User: The target is a bacterial response regulator: MADFTGKSILLVDDDVDLLTGLVFQLKRLGFDTVTAETQRDGERLIDETTPDIAVFDLMLEHLDAGFTLCHRMKRKHPGTPVILLTGVTAETGLEFDTVTADERSWVKADAMLAKPIRFEQLQREIERLL

The starting nanobody, numbered sequentially along its chain, is: QVQLQESGGGLVQPGGSLRLSCIASGRTSGISAMGWFRQVPGKERTFVSGINWIIGFTYYVNSVKGRFTISRDRAKNTVYLQMNSLKPEDTAVYYCAAVNYDDEERYWGQGTQVTVSS

The predicted pose of the binder on its target:
């Protein structure tokens, strides 16, 4: 069983039910959790805290807010892994593994997961990135 | 520093179609994404659809999925919104938006009116 005691995770998503479920499960893995429901609050937490890993919802109240959060995180904390959650899988058609190395560098996310997510999928990405 | 100009709005009957266009000019090399918001008088602007400029990811609010299609022409610095099966609740001023992720600049067009009524 993975144990992340002493690690922190930042979650930004406007879906409160999703956040509540994720916080419950991540705390069982030992994480300290920090959450925000808006892009603005997410940006503030990126500036004010030093998370070990972050999970951002791609679609918040602003155009491409999750990508904006990714770019801010990488500027402030270049070594912190970022996972994006997206609810638009059918329209994108893109798999993260088919994006070129140059395009992956530009995107600034280390993984993308399609909603609805299963926690074991998220846990596997967290274990891979930490 | 980026100027956005919408066109293509108008009056249409329920079930009809419109195609919106938005041309970006000025310092366009920094554009990371473009998209569309809409605003009904007395309410805040709400997201409709967006497209990542480099990798082409598209995004839609649930109420327009299957009816609206966003696309881009990078050579013309233009984003399009094809709106099919229009409903009266789609009536709004539609705004083009652009964002630069690295400096977090956001740009807005002047808006184009879309009216769906019988």
């Amino acid at each position: 069983m993975a144990d992340f005691t002493g690690k922190s995770i930042l979650l930004v998503d406007d879906d409160v039910d999703l956040l509540t479920g994720l916080v419950f499960q991540l705390k069982r893995l030992g994480f300290d959790t920090v959450t925000a429901e808006t892009q603005r609050d997410g940006e503030r937490l990126i500036d004010e805290t030093t998370p070990d890993i972050a999970v951002f919802d791609l679609m918040l109240e602003h155009l491409d807010a999750g990508f904006t959060l990714c770019h801010r995180m990488k500027r402030k904390h270049p070594g912190t892994p970022v996972i994006l959650l997206t609810g638009v899988t059918a329209e994108t058609g893109l798999e993260f593994d088919t994006v070129t190395a140059d395009e992956r560098s530009w995107v600034k996310a280390d993984a993308m997961l399609a909603k609805p997510i299963r926690f074991e999928q998220l846990q596997r990405e967290i274990e891979r990135l930490l | 520093q980026v100027q956005l100009q919408e066109s293509g709005g108008g009056l249409v009957q329920p079930g009809g179609s419109l195609r919106l266009s938005c041309i970006a000019s000025g310092r366009t090399s920094g554009i990371s994404a473009m998209g569309w918001f809409r605003q009904v008088p007395g309410k805040e602007r709400t997201f409709v659809s967006g497209i990542n400029w480099i990798i082409g990811f598209t995004y839609y609010v649930n109420s327009v999925k299957g009816r609206f299609t966003i696309s881009r022409d990078r050579a013309k610095n233009t984003v399009y919104l094809q709106m099919n099966s229009l409903k009266p609740e789609d009536t709004a001023v539609y705004y083009c938006a652009a964002v630069n992720y690295d400096d977090e600049e956001r740009y807005w067009g002047q808006g184009t009116q879309v009216t769906v009524s019988s």

Model: All structures and outcomes here are computed predictions, not laboratory measurements.

User: What happens with binder Gly56 to Asn, Asn100 to Asp and Arg106 to Gln?

Model: Only Arg106 has steady contacts beforehand, hydrogen bonding to target Gln39 and resting against His62. The trial ranks far higher and becomes the running best, carrying all three replacements forward. Gln106 hydrogen bonds to both target residues, the Asn56 backbone bonds to target Thr92, and Asp100 has no lasting partner. Binder Ile55 also reaches target Phe67. The added bonds may explain the gain, but no replacement can be credited alone.

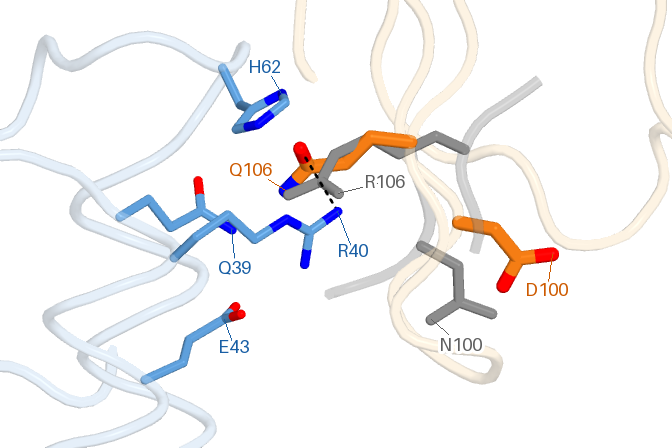
Arg106 to Gln and Asn100 to Asp, with old side chains gray, new ones orange, and target Gln39, Arg40, Glu43 and His62 blue. The close-ups each come from a single predicted structure, whose polar contacts are dashed; a bond that most other predictions lack is treated as absent in the text.

User: What about binder Ile54 to Thr, Ile55 to Ser and Tyr101 to Asp?

Model: All three original residues touch target Trp106, and Tyr101 also hydrogen bonds to target Asp64. The combination is predicted to be very damaging. No reliable pose emerges, perhaps because small polar groups cover Trp106 poorly and the new aspartate repels Asp64.

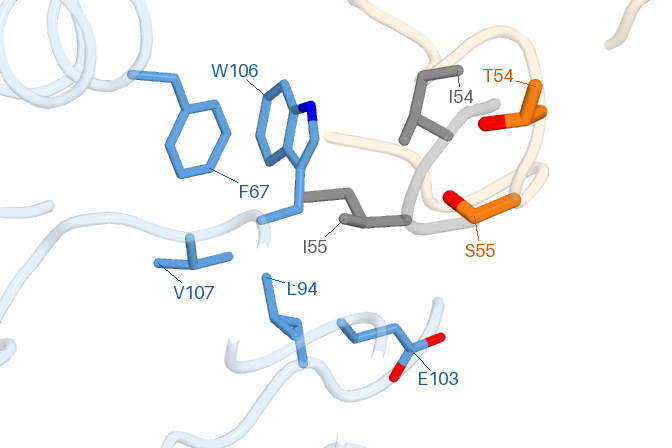
Ile54 to Thr and Ile55 to Ser, overlaid on the earlier pose near target Phe67 and Trp106.

User: And binder Ala33 to Ser, Asn56 to Gly and Gln106 to Ile?

Model: Ala33 grazes target Leu63 and Asp64, Asn56 bonds to target Thr92, and Gln106 to target Gln39 and His62. This set is computed to be strongly unfavorable. The binder's placement is uncertain, but isoleucine cannot form glutamine's side-chain hydrogen bonds, which may contribute.

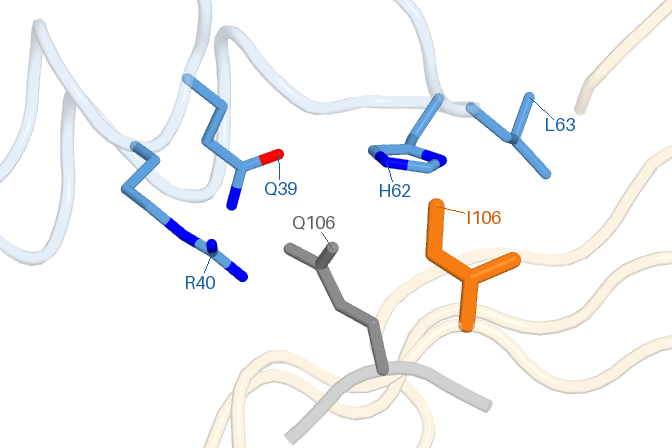
Gln106 to Ile beside target Gln39, His62 and Leu63.

User: How do binder Phe57 to Thr and Tyr59 to Trp fare?

Model: Phe57 lies against target Phe67, Ala90 and Leu94, while Tyr59 touches target Leu58 and Val88 and bonds to Asp64. The pair is expected to hurt considerably. With no dependable pose, lost aromatic packing and the missing tyrosine hydroxyl are only plausible causes.

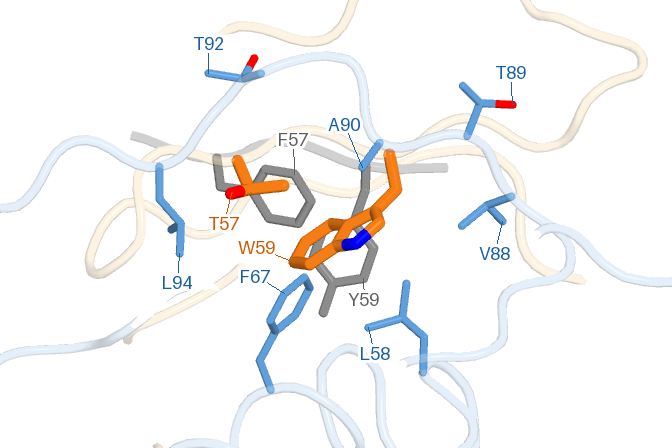
Phe57 to Thr and Tyr59 to Trp near target Leu58, Phe67 and Val88.

User: What comes of binder Ala33 to Met, Asn52 to Asp and Ile55 to Leu?

Model: Ala33 brushes target Asp64, Asn52 hydrogen bonds to it, and Ile55 nestles among target Phe67, Glu103, Trp106 and Val107. The variant ranks far lower. Its contacts are unresolved, though a carboxylate facing Asp64 could be repelled, and methionine could crowd the site.

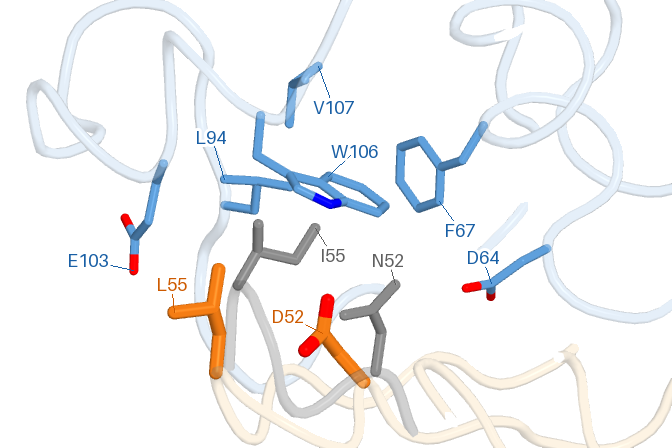
Asn52 to Asp and Ile55 to Leu, overlaid on the earlier pose near target Asp64 and Trp106.

User: What about binder Tyr59 to Phe and Tyr101 to Arg?

Model: Both tyrosines hydrogen bond to target Asp64, and Tyr101 also meets target Phe67, Thr68, His71 and Trp106. Replacing them is predicted to impair binding severely. No clear arrangement results. Phenylalanine lacks the hydroxyl, and arginine's charge may not compensate for a lost ring.

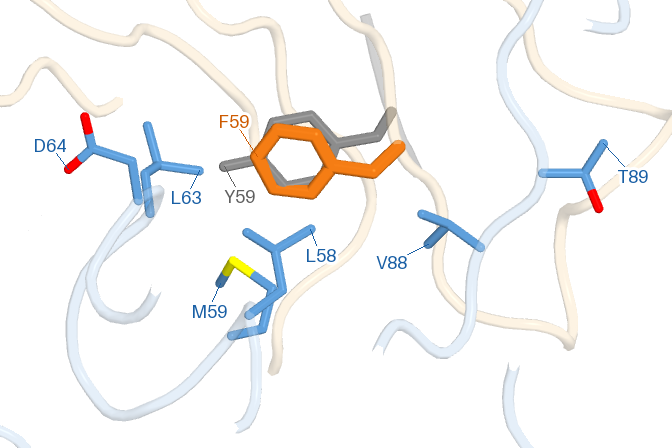
Tyr59 to Phe beside target Leu58, Met59 and Asp64.

User: And binder Asn52 to Glu with Gln106 to Arg?

Model: Asn52 bonds to target Asp64, and Gln106 to target Gln39 and His62. The result is computed to be highly unfavorable. The pose is doubtful, but glutamate may repel Asp64, and restoring arginine may forfeit the His62 bond.

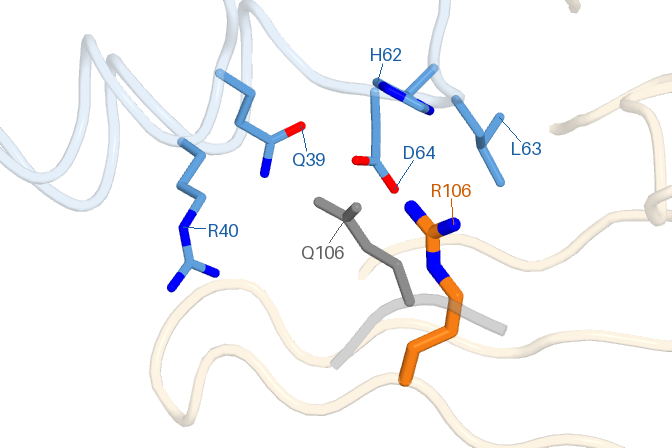
Gln106 to Arg near target Gln39, Arg40 and His62.

User: How about binder Ile55 to Arg, Val99 to Lys and Tyr101 to Asn?

Model: Ile55 and Tyr101 both contact target Phe67 and Trp106, while Val99 touches target Leu63. Together the replacements are expected to hurt greatly. The binder cannot be placed reliably. Lost packing against the target's aromatic rings could be responsible, though the individual effects cannot be separated.

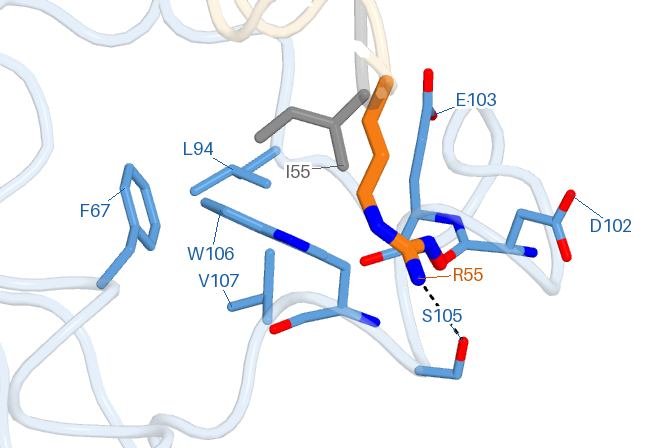
Ile55 to Arg among target Phe67, Glu103 and Trp106.

User: What follows from binder Met34 to Gly and Tyr101 to Trp?

Model: Met34 only skims target Leu63, whereas Tyr101 bonds to target Asp64 and packs broadly around it. This trial is predicted to be severely damaging. It gives no trustworthy contacts. Glycine may loosen the nanobody's core, and tryptophan may not fit where tyrosine does.

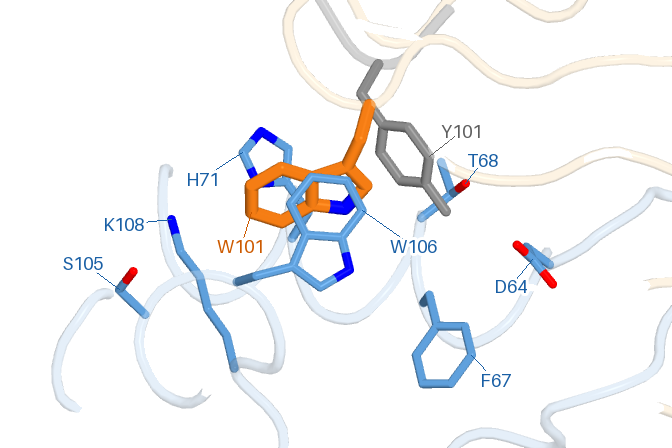
Tyr101 to Trp near target Asp64, His71 and Trp106.

User: And binder Val99 to Thr with Glu104 to Ala?

Model: Val99 leans on target Leu63, and Glu104 forms salt bridges with target Arg72 and Arg75. The pair ranks much lower than the running best. Its geometry is uncertain, but alanine cannot keep those bridges, and threonine may suit the leucine less well.

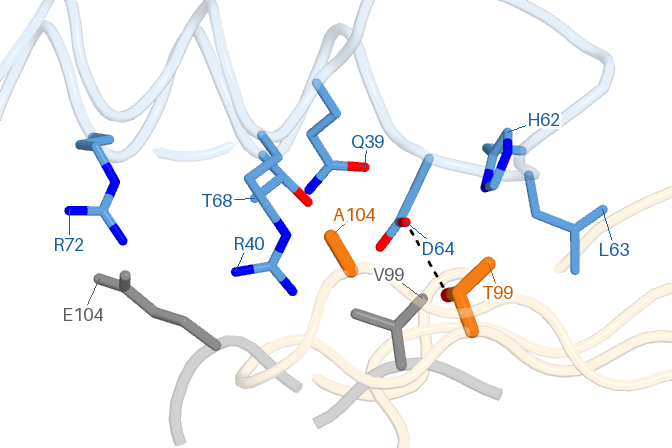
Val99 to Thr and Glu104 to Ala with target Leu63, Thr68 and Arg72.

User: What about binder Ile55 to Lys, Thr58 to Tyr and Val99 to Thr?

Model: Ile55 sits against target Phe67 and Trp106, Thr58's backbone bonds to target Glu91 and Thr92, and Val99 meets target Leu63. These replacements are predicted to impair binding sharply. No convincing pose appears, possibly because lysine brings charge into a largely nonpolar patch.

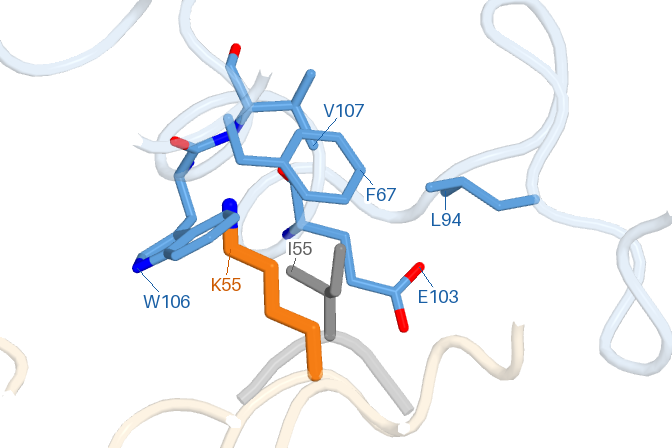
Ile55 to Lys, overlaid on the earlier pose near target Phe67, Trp106 and Val107.

User: How do binder Val99 to Lys and Gln106 to Glu fare?

Model: Val99 contacts target Leu63, and Gln106 bonds to target Gln39 and His62. The pair is predicted to be highly advantageous, and both carry forward into the new running best. Lys99 hydrogen bonds to target Thr68. Glu106 keeps target His62 and exchanges Gln39 for a bond to the Leu63 backbone. Lysine's reach and glutamate's ability to accept hydrogen bonds probably suit these partners, though neither is tested alone. The earlier loss involving Lys99 may therefore reflect its accompanying replacements.

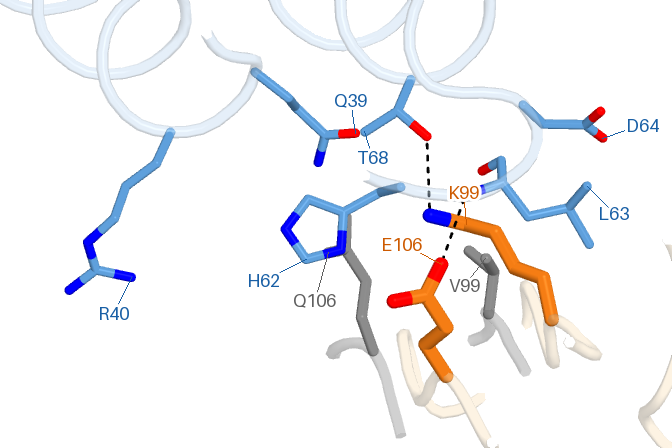
Val99 to Lys and Gln106 to Glu beside target His62, Leu63 and Thr68.

User: What happens with binder Gly35 to Thr, Tyr59 to Trp and Lys99 to Ser?

Model: Gly35 grazes target Leu63, Tyr59 bonds to target Asp64, and Lys99 to target Thr68. The set is computed to be very unfavorable. Placement is unclear, but serine may fall short of Thr68, and tryptophan again removes the tyrosine hydroxyl.

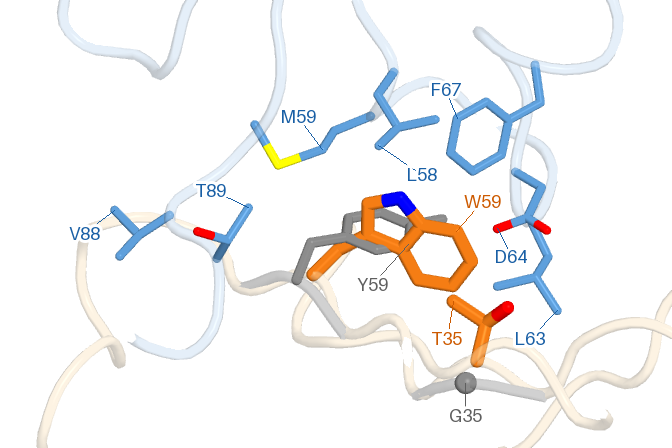
Gly35 to Thr and Tyr59 to Trp, overlaid on the earlier pose near target Leu63 and Asp64.

User: And binder Gly35 to Tyr with Phe57 to Leu?

Model: Gly35 lightly contacts target Leu63, and Phe57 fits among target Leu58, Phe67, Thr89 and Met112. This variant ranks far lower. It lacks a credible pose. Tyrosine may be too bulky beside Leu63, while leucine may underfill the phenylalanine's space.

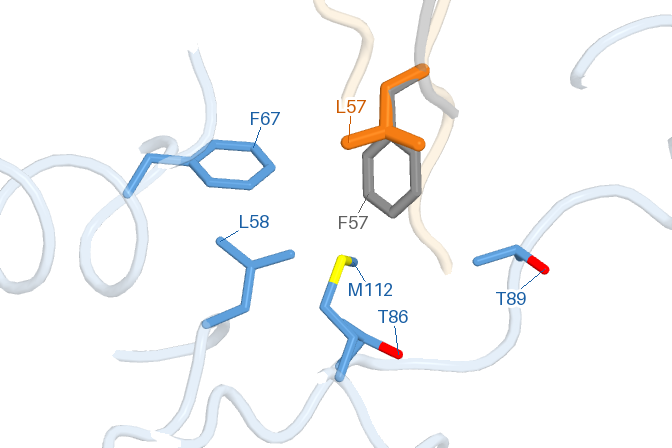
Phe57 to Leu, overlaid on the earlier pose near target Leu58, Phe67 and Met112.

User: What about binder Ile55 to Lys and Lys99 to Asp?

Model: Ile55 covers the patch around target Trp106, and Lys99 bonds to target Thr68. The combination is expected to hurt badly. New contacts cannot be assigned, but lysine may disrupt nonpolar packing, and aspartate could both miss Thr68 and repel target Asp64.

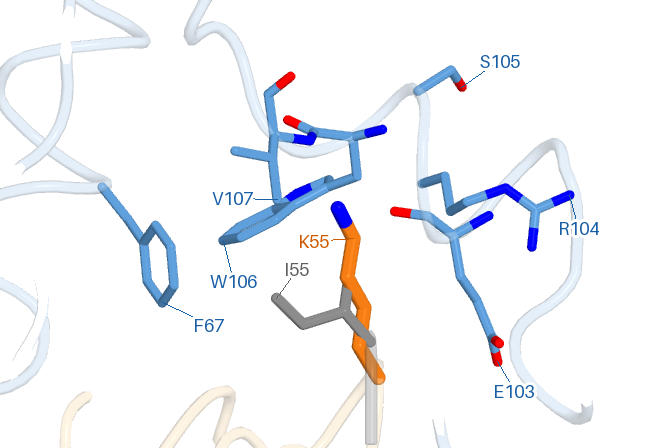
Ile55 to Lys, overlaid on the earlier pose beside target Phe67, Glu103 and Trp106.

User: How about binder Ile55 to Trp, Tyr59 to Leu and Tyr101 to Phe?

Model: Ile55 touches target Phe67 and Trp106, and both tyrosines bond to target Asp64. The trial is predicted to be strongly damaging. No settled pose emerges. Both hydroxyls are gone and tryptophan adds bulk, suggesting that hydrophobicity alone is insufficient.

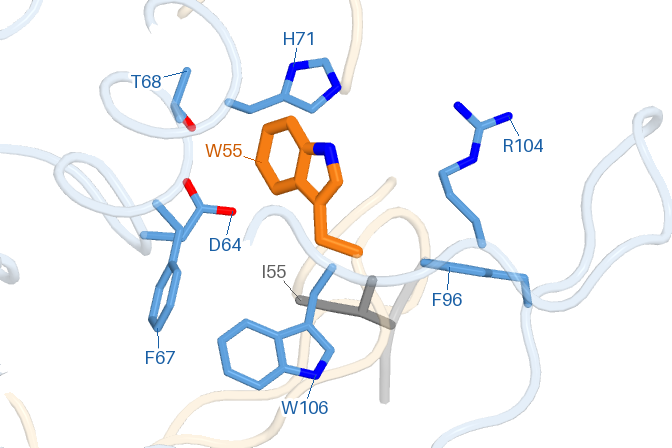
Ile55 to Trp near target Asp64, Phe67 and Trp106.

User: What comes of binder Ala33 to Ser, Ile54 to Ala and Phe57 to Trp?

Model: Ala33 skims target Leu63 and Asp64, Ile54 meets target Trp106, and Phe57 contacts target Leu58, Phe67, Thr89 and Met112. The design ranks much lower. Ser33 gains a bond to Asp64, Ala54 still touches Trp106, and Trp57 trades Thr89 and Met112 for target Ala90 and Thr92. Binder Tyr59 loses Leu58 and its bond to the Asp64 backbone, so disturbed packing may outweigh the new bonds.

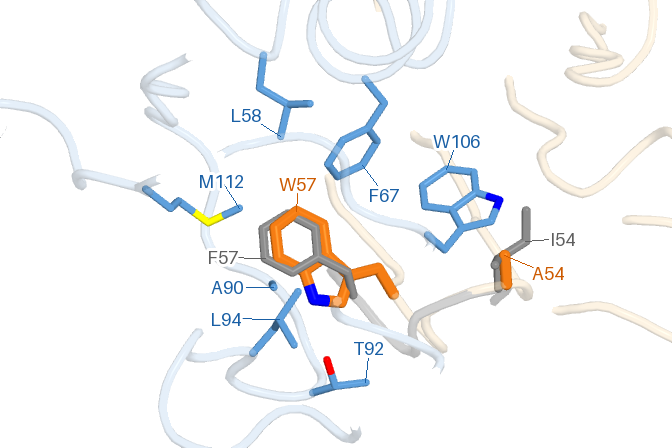
Ile54 to Ala and Phe57 to Trp with target Leu58, Phe67 and Trp106.

User: And binder Ile54 to Lys with Ile55 to Met?

Model: Both isoleucines touch target Trp106, and Ile55 also meets target Phe67, Glu103 and Val107. The pair is computed to be strongly unfavorable. Both new residues retain Trp106, but Met55 exchanges Phe67 for target Leu94, and binder Tyr59 loses target Leu58. Branched side chains may fit better, although binder Tyr101 gains packing, so contacts explain the drop only partly.

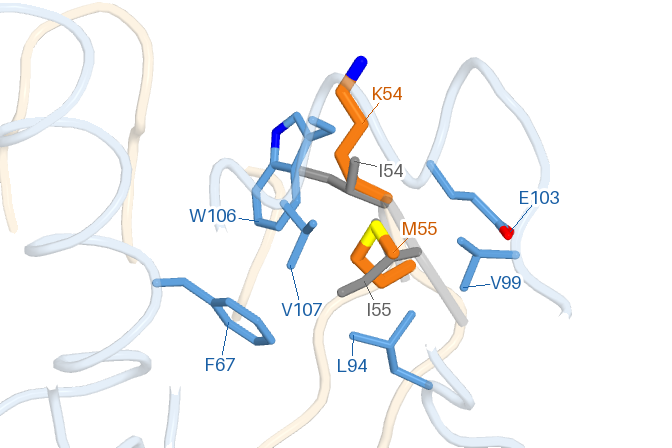
Ile54 to Lys and Ile55 to Met near target Phe67, Leu94 and Trp106.

User: Which design is best overall, and what does this target want?

Model: The best carries Gly56 to Asn, Val99 to Lys, Asn100 to Asp and Arg106 to Glu. It ranks far higher than the start, with a confidently predicted interface.

Its sequence is: QVQLQESGGGLVQPGGSLRLSCIASGRTSGISAMGWFRQVPGKERTFVSGINWIINFTYYVNSVKGRFTISRDRAKNTVYLQMNSLKPEDTAVYYCAAKDYDDEEEYWGQGTQVTVSS

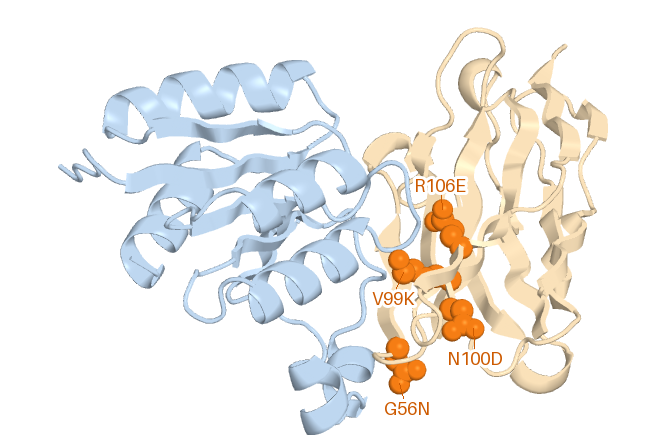
The whole final complex, with the target pale blue, the binder pale orange and side chains that differ from the start as orange spheres.

The predictions favor neutral hydrogen bond donors around target Asp64, supplied by binder Asn52, Tyr59 and Tyr101. They also favor closely fitted nonpolar side chains in CDR2: Ile54 and Ile55 against target Trp106, and Phe57 against target Leu58, Phe67 and Met112. The binder's framework adds Phe37 against target Leu63 and Phe47 against target Met59. In CDR3, the preferred pairing is a long donor, Lys99, reaching target Thr68 and an acceptor, Glu106, meeting target His62 and the Leu63 backbone.

The predictions disfavor designs with acids at binder position 52, replacements of the tyrosines at 59 or 101, added bulk at 35, or changes in shape or polarity at 54, 55 and 57. Because every trial combines replacements, these preferences are inferences about individual positions.